Q: The target is a DUF2188 domain-containing protein from Actinomadura.

Target sequence: MTSTPTSAADAQARLKAEFPGWSIIHSDRGRWWATRGPLLREDLNREASVDADTPEQLAEQIRAVTR

Starting antibody Fv, each chain numbered sequentially from its first residue: VH: QVQLVQSGAEVKKPGSSVKVSCKASGGSLYNLRIGWVRQAPGQGLEWVGSVFALLGKTNYARKFQGRVTITADKSSNIAYMELTSLRFEDTAVYYCAREVISLEPSSSGNLVAYMDVWGQGTTVTVSS VL: QSALTQPPSASGSPGQSVTISCTGTYNDVGSFPFVSWYQQHAGKVPKLMIFEDSKRPSGVPDRFSGSKSGNTASLTVSGLQAEDEADYYCSSLDLDYAEWVFGGGTKLTVL

Here is the predicted structure of the unmutated complex.
């Protein structure tokens, strides 16, 4: 199995598996988003949000936040 | 609780540049996303761009791409917005604000997004 | 490209309810961006009143409520008071361009 996904759903599943503490979304016109942390406003000091054109760029940003 | 305090008013000539600062106090800039919103006299709110301080990652409104640079200095706890090639229509109050972007876990997967902490605003006047 | 349309004005008498609409361009089949609402008194900074369509931050009175149906978000101000006279803006995040969008604003007048 190659590391390159064949669909957006495959890429999303791979990202969710690699980054289980993160929520992953692919927008309808192809932008990737990831957020970490609760939705509650009181806990915002742990939250992060990143976006990218590709799932690989998104993963790089997530790793940079968590380093 | 984090507060955002902005630099003072600026008077600039057309064709010049302005750099507005936004200092976080009562908290760290470290994980904050700082957005910039402007309001021309008698007009509505218009988003300019943002920076995620931890990564220095920016997003710019397409209208401003090529003229705006937004940065964050985590060590000084200050974010900056620089706008170049100023025009008369760039006259506005420029606000910085903390952006919160989070995914709603129980919904269609859309992001929840809002701006909860606002700076006091910086008036930039472009006149000849 | 997303746009948010608000009526330019709204009015009501003290004690009544006023609803301000915010209608979005439909960008995605079957989904809509969450909206937030901001109050701005003349000469003051905007203040977050509603997020995630209907949630209130701490310190915002429960007479401010939000809802969304289809492409239209609504801010309702019940028990209208003189201090509610202000401009109100809706906002949402365009997920495809990573840009925030604001409505044109609604001037609320208390009669």
């Amino acid at each position: 199995m190659t590391s390159t996904p064949t669909s957006a759903a495959d890429a999303q599943a791979r990202l969710k598996a690699e980054f289980p503490g993160w929520s992953i979304i692919h927008s309808d016109r192809g932008r990737w988003w990831a957020t970490r942390g609760p939705l509650l406003r009181e806990d915002l000091n742990r939250e992060a949000s990143v976006d990218a054109d590709t799932p690989e760029q998104l993963a790089e940003q997530i790793r940079a936040v968590t380093r | 609780q984090v507060q955002l305090v902005q630099s003072g008013a600026e008077v600039k000539k057309p064709g010049s540049s302005v750099k507005v600062s936004c200092k976080a106090s009562g908290g760290s800039l470290y994980n904050l996303r700082i957005g910039w919103v402007r309001q021309a006299p008698g007009q509505g709110l218009e988003w300019v761009g943002s920076v995620f301080a931890l990564l220095g990652k920016t997003n710019y409104a397409r209208k401003f791409q090529g003229r705006v640079t937004i940065t964050a200095d985590k060590s000084s706890n200050i974010a900056y917005m620089e706008l170049t090639s100023l025009r008369f229509e760039d006259t506005a109050v420029y606000y910085c604000a903390r952006e919160v972007i989070s995914l709603e876990p129980s919904s269609s997967g859309n992001l929840v997004a809002y701006m909860d902490v606002w700076g006091q605003g910086t008036t930039v006047t472009v006149s000849s | 490209q997303s746009a948010l349309t608000q009526p330019p004005s709204a009015s009501g008498s003290p004690g009544q309810s006023v609803t301000i609409s915010c209608t979005g361009t439909y960008n995605d089949v079957g989904s809509f961006p969450f909206v937030s609402w901001y109050q701005q008194h003349a000469g003051k900074v905007p203040k977050l009143m509603i997020f995630e369509d209907s949630k209130r931050p701490s310190g915002v009175p429960d007479r401010f409520s939000g809802s969304k149906s289809g492409n239209t978000a609504s801010l309702t101000v019940s028990g209208l008071q003189a201090e509610d006279e202000a401009d109100y803006y809706c906002s949402s995040l365009d997920l495809d361009y990573a840009e925030w969008v604001f409505g044109g604003g609604t001037k609320l007048t208390v009669l």

Every structure and binding outcome discussed here comes from a structure prediction model, not from an experiment. The first step takes the starting design as the reference and makes one edit in CDR-H3 of VH: serine 108 to proline. What does Ser108 do beforehand, and what follows?

A: Ser108 has no steady contact with the target. Predicted binding is about the same after the edit, so the reference keeps serine. Pro108 finds no target contact either. Elsewhere in the loop, the backbone of VH Leu103 loses its hydrogen bond to the target's Thr35. Since the ranking hardly moves, that bond probably contributes little.

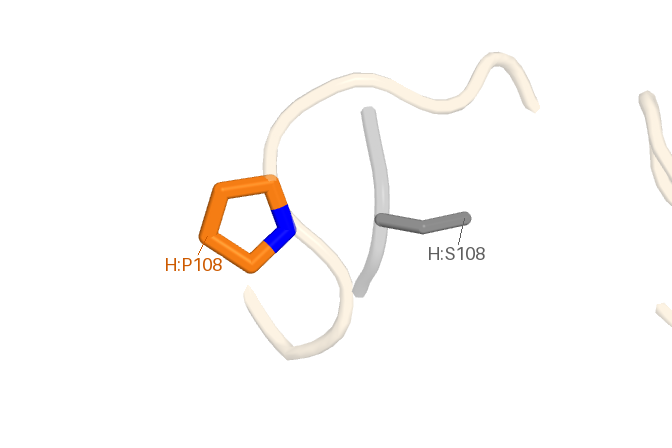
Close-up of VH serine 108 to proline, with the old binder laid onto the new pose, the old side chain gray and the new one orange; no residue of the target, which would be blue, is close enough to be drawn. Here and below, any dashes link polar atoms that lie close in one sampled model; only those that persist from model to model count as bonds in the text.

Q: Next comes CDR-H2 of VH, phenylalanine 52 to tyrosine. What is Phe52 touching?

A: Phe52 packs against three nonpolar target residues, Ala48, Val50 and Val65. With tyrosine, the design ranks lower, and phenylalanine stays. Tyr52 still packs on Val50 and Val65 but loses Ala48. The two side chains differ only by a hydroxyl, so a likely reason is that this added polar group is poorly suited to a greasy patch.

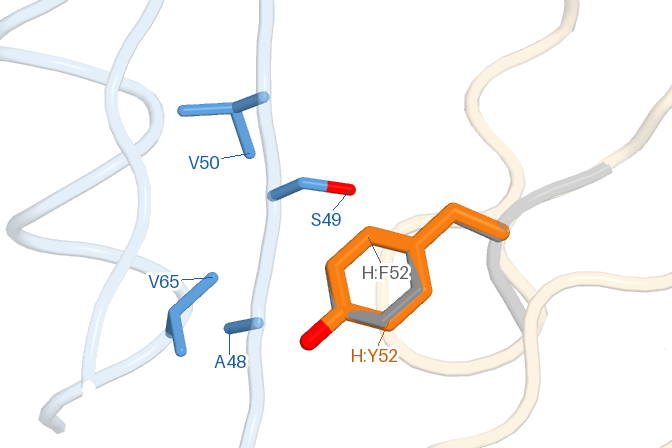
Close-up of VH phenylalanine 52 to tyrosine, with the target's Ala48, Ser49, Val50 and Val65.

Q: The third step moves to CDR-L3 of VL: aspartate 96 to glutamate. Does the longer acid behave differently?

A: Asp96 hydrogen-bonds to the target's Ser27 and to the backbone of its Arg29, and also packs on Arg29. Computed binding is essentially unchanged by the edit, which is not kept. Glu96 repeats all of those contacts and adds a hydrogen bond to the backbone of the target's Asp28. Both side chains carry the same negative charge, which probably explains why either one serves beside Arg29.

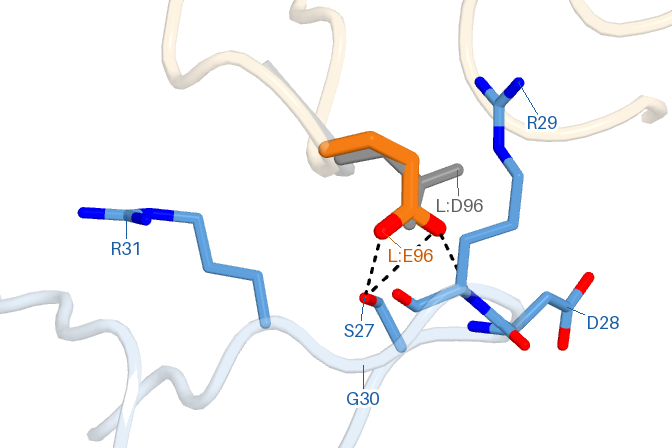
Close-up of VL aspartate 96 to glutamate, with the target's Ser27, Asp28, Arg29, Gly30 and Arg31.

Q: Now CDR-L2 of VL, proline 57 to glycine. Is Pro57 part of the interface?

A: Not in any steady way; the model shows no lasting contact between Pro57 and the target. The edited design ranks level with the reference, which keeps its proline. Gly57 makes no steady contact either. With nothing gained or lost at the surface, a flat result is what one would expect.

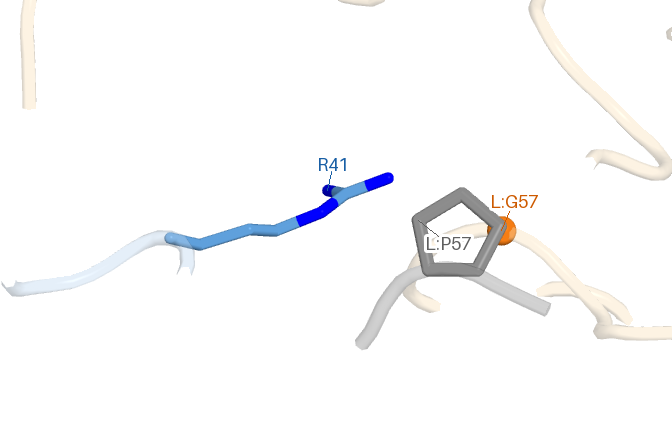
Close-up of VL proline 57 to glycine, with the target's Arg41.

Q: The fifth step edits a VL framework residue, phenylalanine 51 to tyrosine. What changes?

A: Phe51 has no steady target contact to begin with. The modelled interface neither improves nor deteriorates overall, and phenylalanine remains. Tyr51 also stays out of steady contact, although VL Tyr97, in CDR-L3, now packs on the target's Arg29. That extra contact brings no visible benefit. The new hydroxyl seems to have no partner on the target.

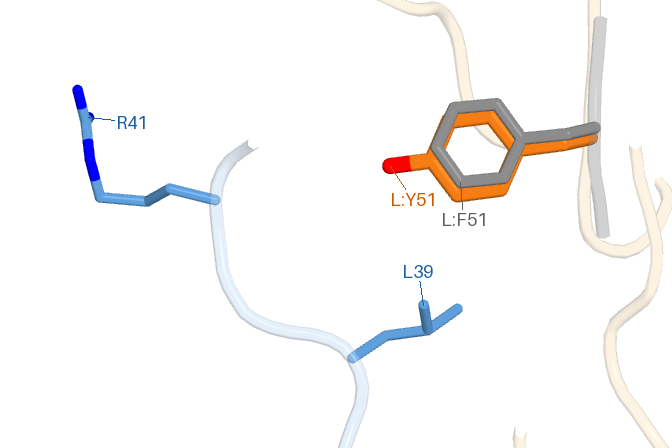
Close-up of VL phenylalanine 51 to tyrosine, with the target's Leu39 and Arg41.

Q: In CDR-L1 of VL, asparagine 27 to aspartate introduces a negative charge. The target has an arginine nearby, so does the charge matter?

A: Asn27 only grazes that residue, Arg29. Predicted binding holds steady with aspartate, and the reference is left alone. Asp27 merely grazes Arg29 as well, and no salt bridge forms in the model. Opposite charge probably needs a closer approach than this to count.

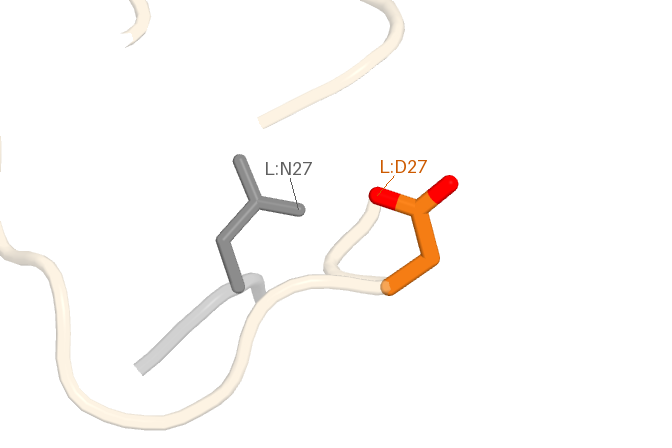
Close-up of VL asparagine 27 to aspartate, with the old binder laid onto the new pose and no target residue close enough to be drawn.

Q: Back to CDR-H3 of VH, with glutamate 104 to serine. What does the glutamate offer?

A: Very little: Glu104 has a marginal contact with the target's Leu39. The edited design ranks about where the reference does, so glutamate stays. Ser104 has no steady target contact, and the backbone hydrogen bond from VH Leu103 to the target's Thr35 disappears, as it does with proline at 108. A charged side chain has little to gain from a nonpolar leucine, which fits the indifference to losing it.

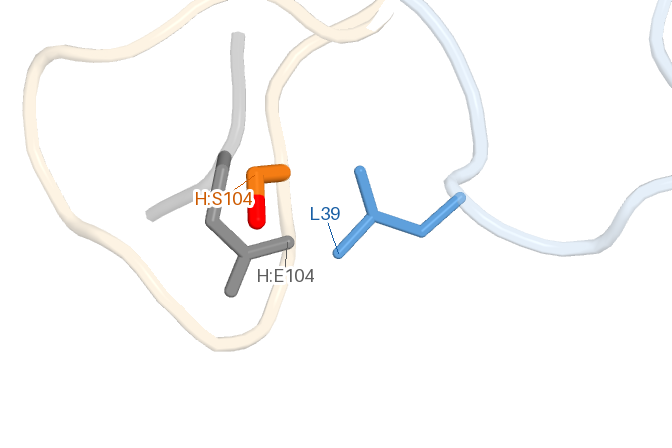
Close-up of VH glutamate 104 to serine, with the target's Leu39.

Q: The eighth step is in CDR-H2 of VH: leucine 55 to phenylalanine. Both are hydrophobic. Is the swap tolerated?

A: Leu55 packs on the target's Gln61, Ala64 and Val65. With phenylalanine the design ranks far lower, and leucine is retained. Yet Phe55 packs on the same three residues, and VH Arg33 even gains a salt bridge with the target's Asp51. The listed contacts therefore don't explain the drop. The bulkier aromatic ring may simply fit less well here, but that is a guess.

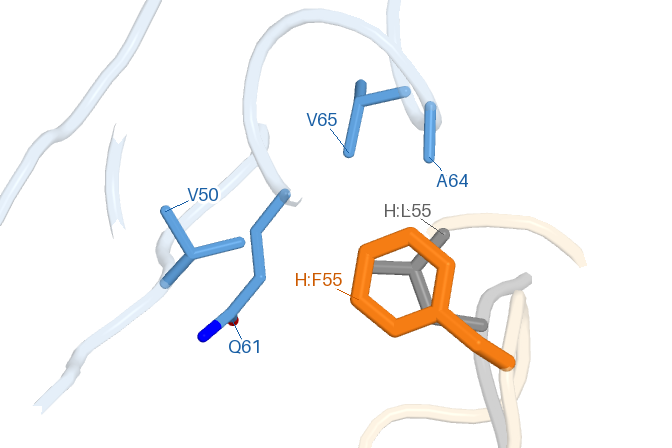
Close-up of VH leucine 55 to phenylalanine, with the target's Val50, Gln61, Ala64 and Val65.

Q: Valine 100 to arginine, in CDR-H3 of VH, replaces a small nonpolar side chain with a long charged one. What is around it?

A: Val100 lies at the edge of the target's Glu47, making only slight contact. After the edit, predicted binding is stronger, and arginine 100 is carried forward into the reference. Arg100 packs on Glu47 and forms a salt bridge with it. The likely reason is charge: a positive side chain now meets a negative one that valine could not pair with.

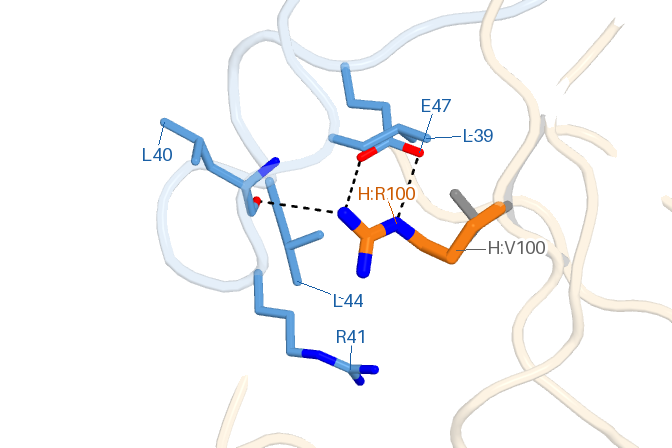
Close-up of VH valine 100 to arginine, with the target's Leu39, Leu40, Arg41, Leu44 and Glu47.

Q: With Arg100 in the reference, the next edit is in CDR-L3 of VL, leucine 93 to tyrosine. What does Leu93 contact?

A: It packs on the target's Trp33. Computed binding goes down sharply with tyrosine, and leucine stays. Tyr93 still packs on Trp33, but contacts shift elsewhere. In VH, Phe52 loses Ala48, Asn59 loses its hydrogen bond to Asp51, and Leu111 loses Ile25. Some contacts appear too, including a salt bridge from VH Arg33 to the target's Asp51, without rescuing the ranking. Perhaps the larger, more polar side chain disturbs how the two surfaces settle together.

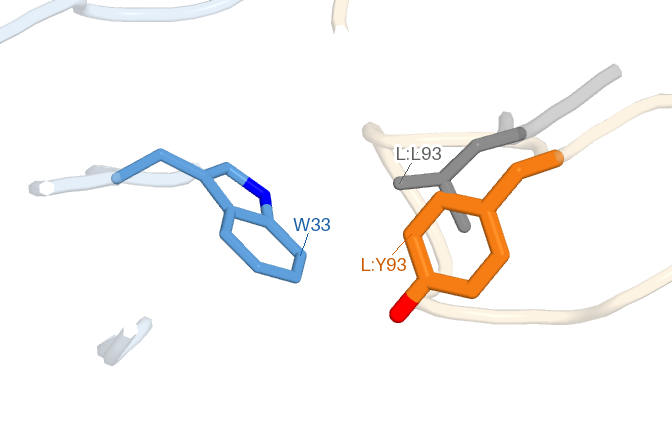
Close-up of VL leucine 93 to tyrosine, with the target's Trp33.

Q: Position 57 of VL, in CDR-L2, comes up again, this time as proline to alanine. Does alanine do anything glycine did not?

A: No. Pro57 is still without steady target contact in the current reference, and the edit leaves the ranking about the same. Proline is kept. Ala57 makes no steady contact, so this position looks indifferent to proline, glycine or alanine, presumably because it sits apart from the working interface.

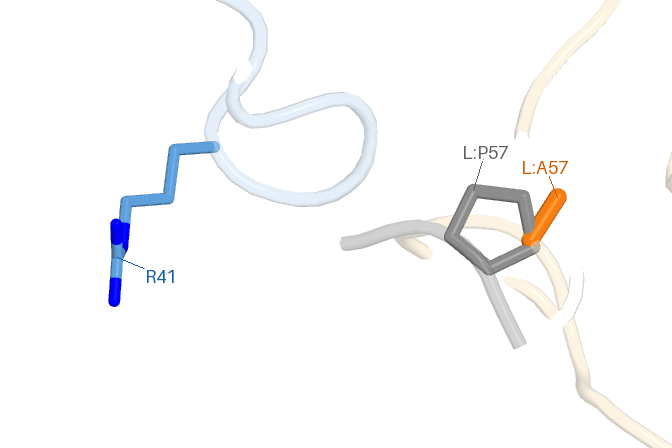
Close-up of VL proline 57 to alanine, with the target's Arg41.

Q: Step twelve is lysine 57 to tyrosine in CDR-H2 of VH. What is at stake?

A: Lys57 forms a salt bridge with the target's Asp51, hydrogen-bonds to that residue's backbone, and packs on Asp51 and Gln61. It also sits near the target's Arg31, a like charge. The modelled interface deteriorates badly with tyrosine, so lysine remains. Tyr57 keeps only the packing on Gln61. VH Arg33 picks up a salt bridge with Asp51, but this doesn't make up the deficit. Losing lysine's positive charge opposite Asp51 is the probable cause, and evidently outweighs any relief from the nearby arginine.

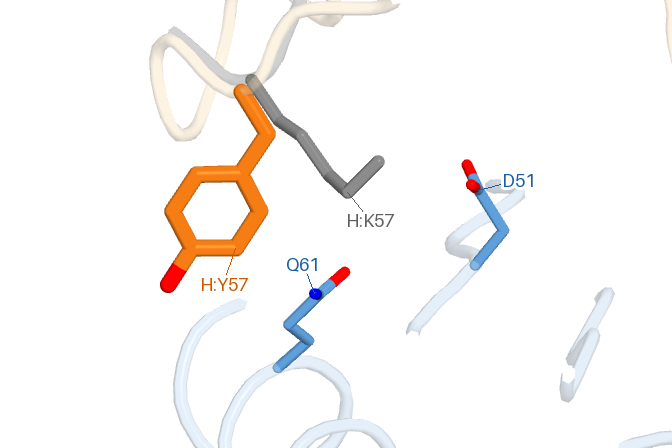
Close-up of VH lysine 57 to tyrosine, with the target's Asp51 and Gln61.

Q: Now leucine 103 to proline, in CDR-H3 of VH. This is the residue whose backbone bonds to the target's Thr35. What happens to it?

A: In the reference, Leu103 also packs on the target's Ser23 and Ile25. The edited design ranks higher, and proline 103 joins arginine 100 in the reference. Pro103 packs on Ser23, Thr35, Arg36 and Gly37, while the backbone hydrogen bond to Thr35 and the packing on Ile25 are gone. The broader packing may more than repay those losses; proline's rigidity could also help, though the contacts can't show that.

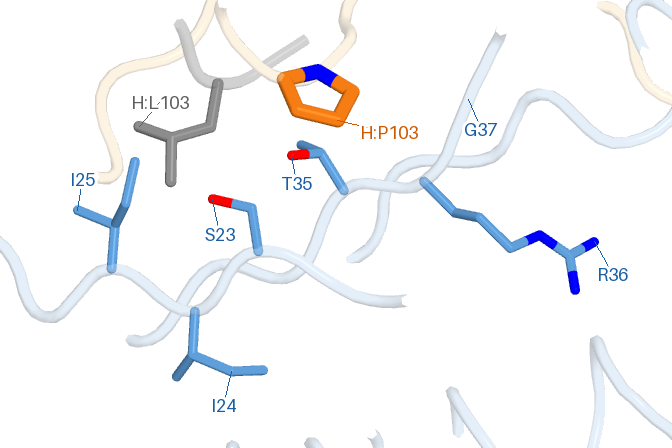
Close-up of VH leucine 103 to proline, with the target's Ser23, Ile24, Ile25, Thr35, Arg36 and Gly37.

Q: In the same loop, glycine 109 to asparagine adds a polar side chain. Does it find a partner?

A: Gly109 just brushes the target's Ile25. The edit makes no real difference to predicted binding, and glycine stays. Asn109 brushes Gln12 as well as Ile25, with no hydrogen bond to either. A polar side chain that finds no firm partner would be expected to add little.

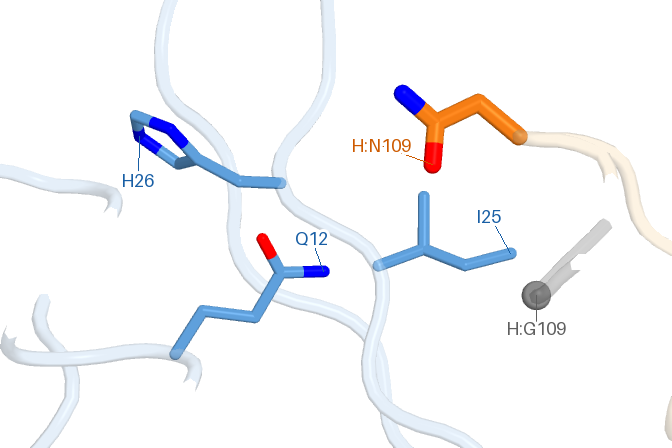
Close-up of VH glycine 109 to asparagine, with the old binder laid onto the new pose and the target's Gln12, Ile25 and His26.

Q: Serine 108 to proline in VH returns, now beside Pro103 and Arg100. Does the new setting change the answer?

A: Ser108 again starts with no steady target contact. The ranking is again about level, and serine is kept. The contacts do differ this time: the backbone of Pro108 hydrogen-bonds to the target's Ser23, and VH Ser102 packs on Glu47. Neither seems to carry much weight in the prediction, and the contacts don't say why.

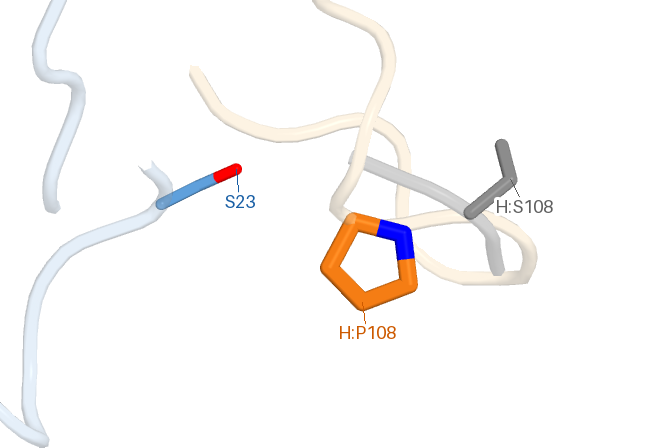
Close-up of VH serine 108 to proline in the later reference, with the old binder laid onto the new pose and the target's Ser23.

Q: Step sixteen is leucine 111 to phenylalanine, also in CDR-H3 of VH. Is there room for a larger side chain?

A: Leu111 packs on the target's Ile25, Trp33 and Thr35. Computed binding stays about where it was, so the reference keeps leucine. Phe111 holds those three contacts and adds Ser23 and Ala34. The site apparently accepts either hydrophobic side chain, and the wider contact of the aromatic ring earns no clear advantage.

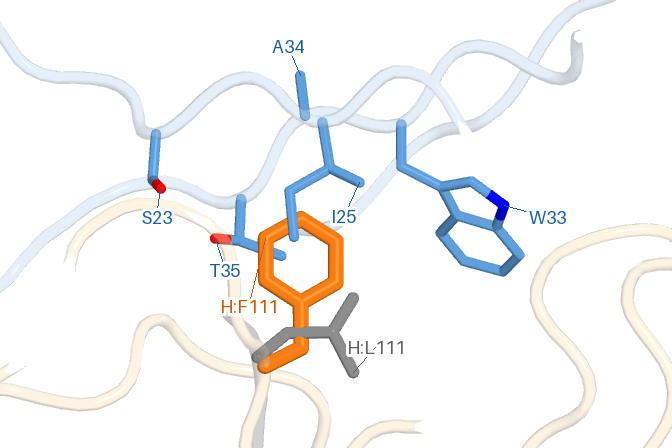
Close-up of VH leucine 111 to phenylalanine, with the target's Ser23, Ile25, Trp33, Ala34 and Thr35.

Q: And leucine 95 to serine, in CDR-L3 of VL?

A: Leu95 packs on the target's Trp33, and its backbone hydrogen-bonds to the same residue. Predicted binding is weaker with serine, and leucine stays. Ser95 retains both the backbone bond and some packing on Trp33, while VH Pro103 loses its packing on Ser23. Serine is smaller and more polar, so it probably offers the tryptophan a poorer hydrophobic partner.

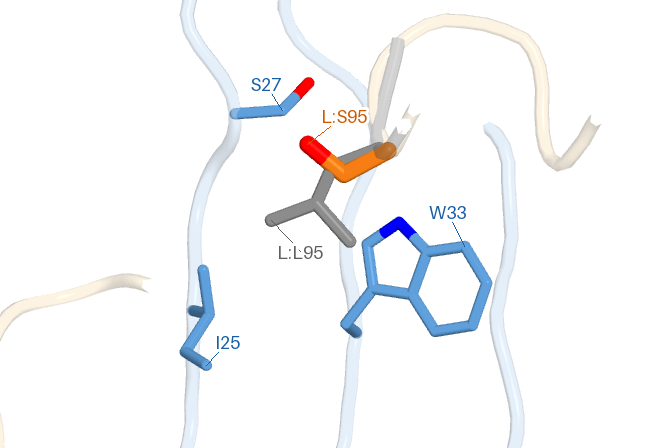
Close-up of VL leucine 95 to serine, with the target's Ile25, Ser27 and Trp33.

Q: Which design stands at the end?

A: The best is the reference carrying two VH edits, valine 100 to arginine and leucine 103 to proline. It ranks far higher than the start, and each edit raised the ranking when made alone on the reference of its time.

Final antibody Fv: VH: QVQLVQSGAEVKKPGSSVKVSCKASGGSLYNLRIGWVRQAPGQGLEWVGSVFALLGKTNYARKFQGRVTITADKSSNIAYMELTSLRFEDTAVYYCARERISPEPSSSGNLVAYMDVWGQGTTVTVSS VL: QSALTQPPSASGSPGQSVTISCTGTYNDVGSFPFVSWYQQHAGKVPKLMIFEDSKRPSGVPDRFSGSKSGNTASLTVSGLQAEDEADYYCSSLDLDYAEWVFGGGTKLTVL

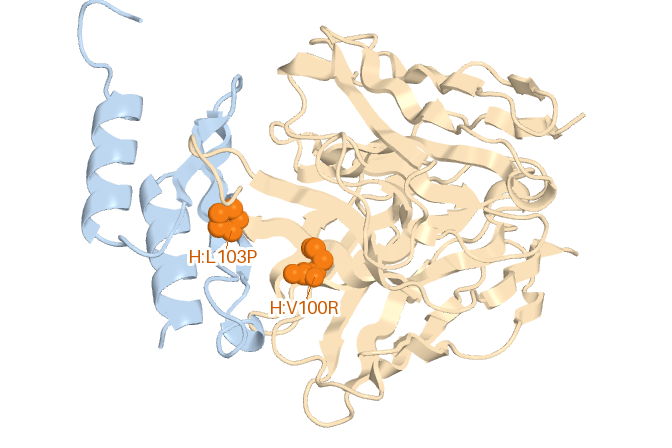
The whole final complex, with the target pale blue, the binder pale orange and the side chains that differ from the start shown as orange spheres.

Q: So what does this target want from a binder?

A: The predictions favor matching its charges at close range. A positive side chain at VH 100 suits the target's Glu47, and lysine at VH 57 suits Asp51; tyrosine there is costly. At VL 96, either acid serves beside Arg29.

They also favor well-sized hydrophobic side chains. VH 52 prefers phenylalanine to tyrosine against Ala48, Val50 and Val65. VH 55 prefers leucine to phenylalanine, for reasons the contacts leave open. Around the target's Trp33, leucine is favored over tyrosine at VL 93 and over serine at VL 95, while VH 111 takes leucine or phenylalanine. Proline suits VH 103, even without the backbone bond to Thr35.

What to avoid is added bulk or polarity where packing is already good, and judging an edit by its number of contacts. Little is gained at VL 27, 51 and 57 or VH 104, 108 and 109, where the edits tried leave the ranking about level.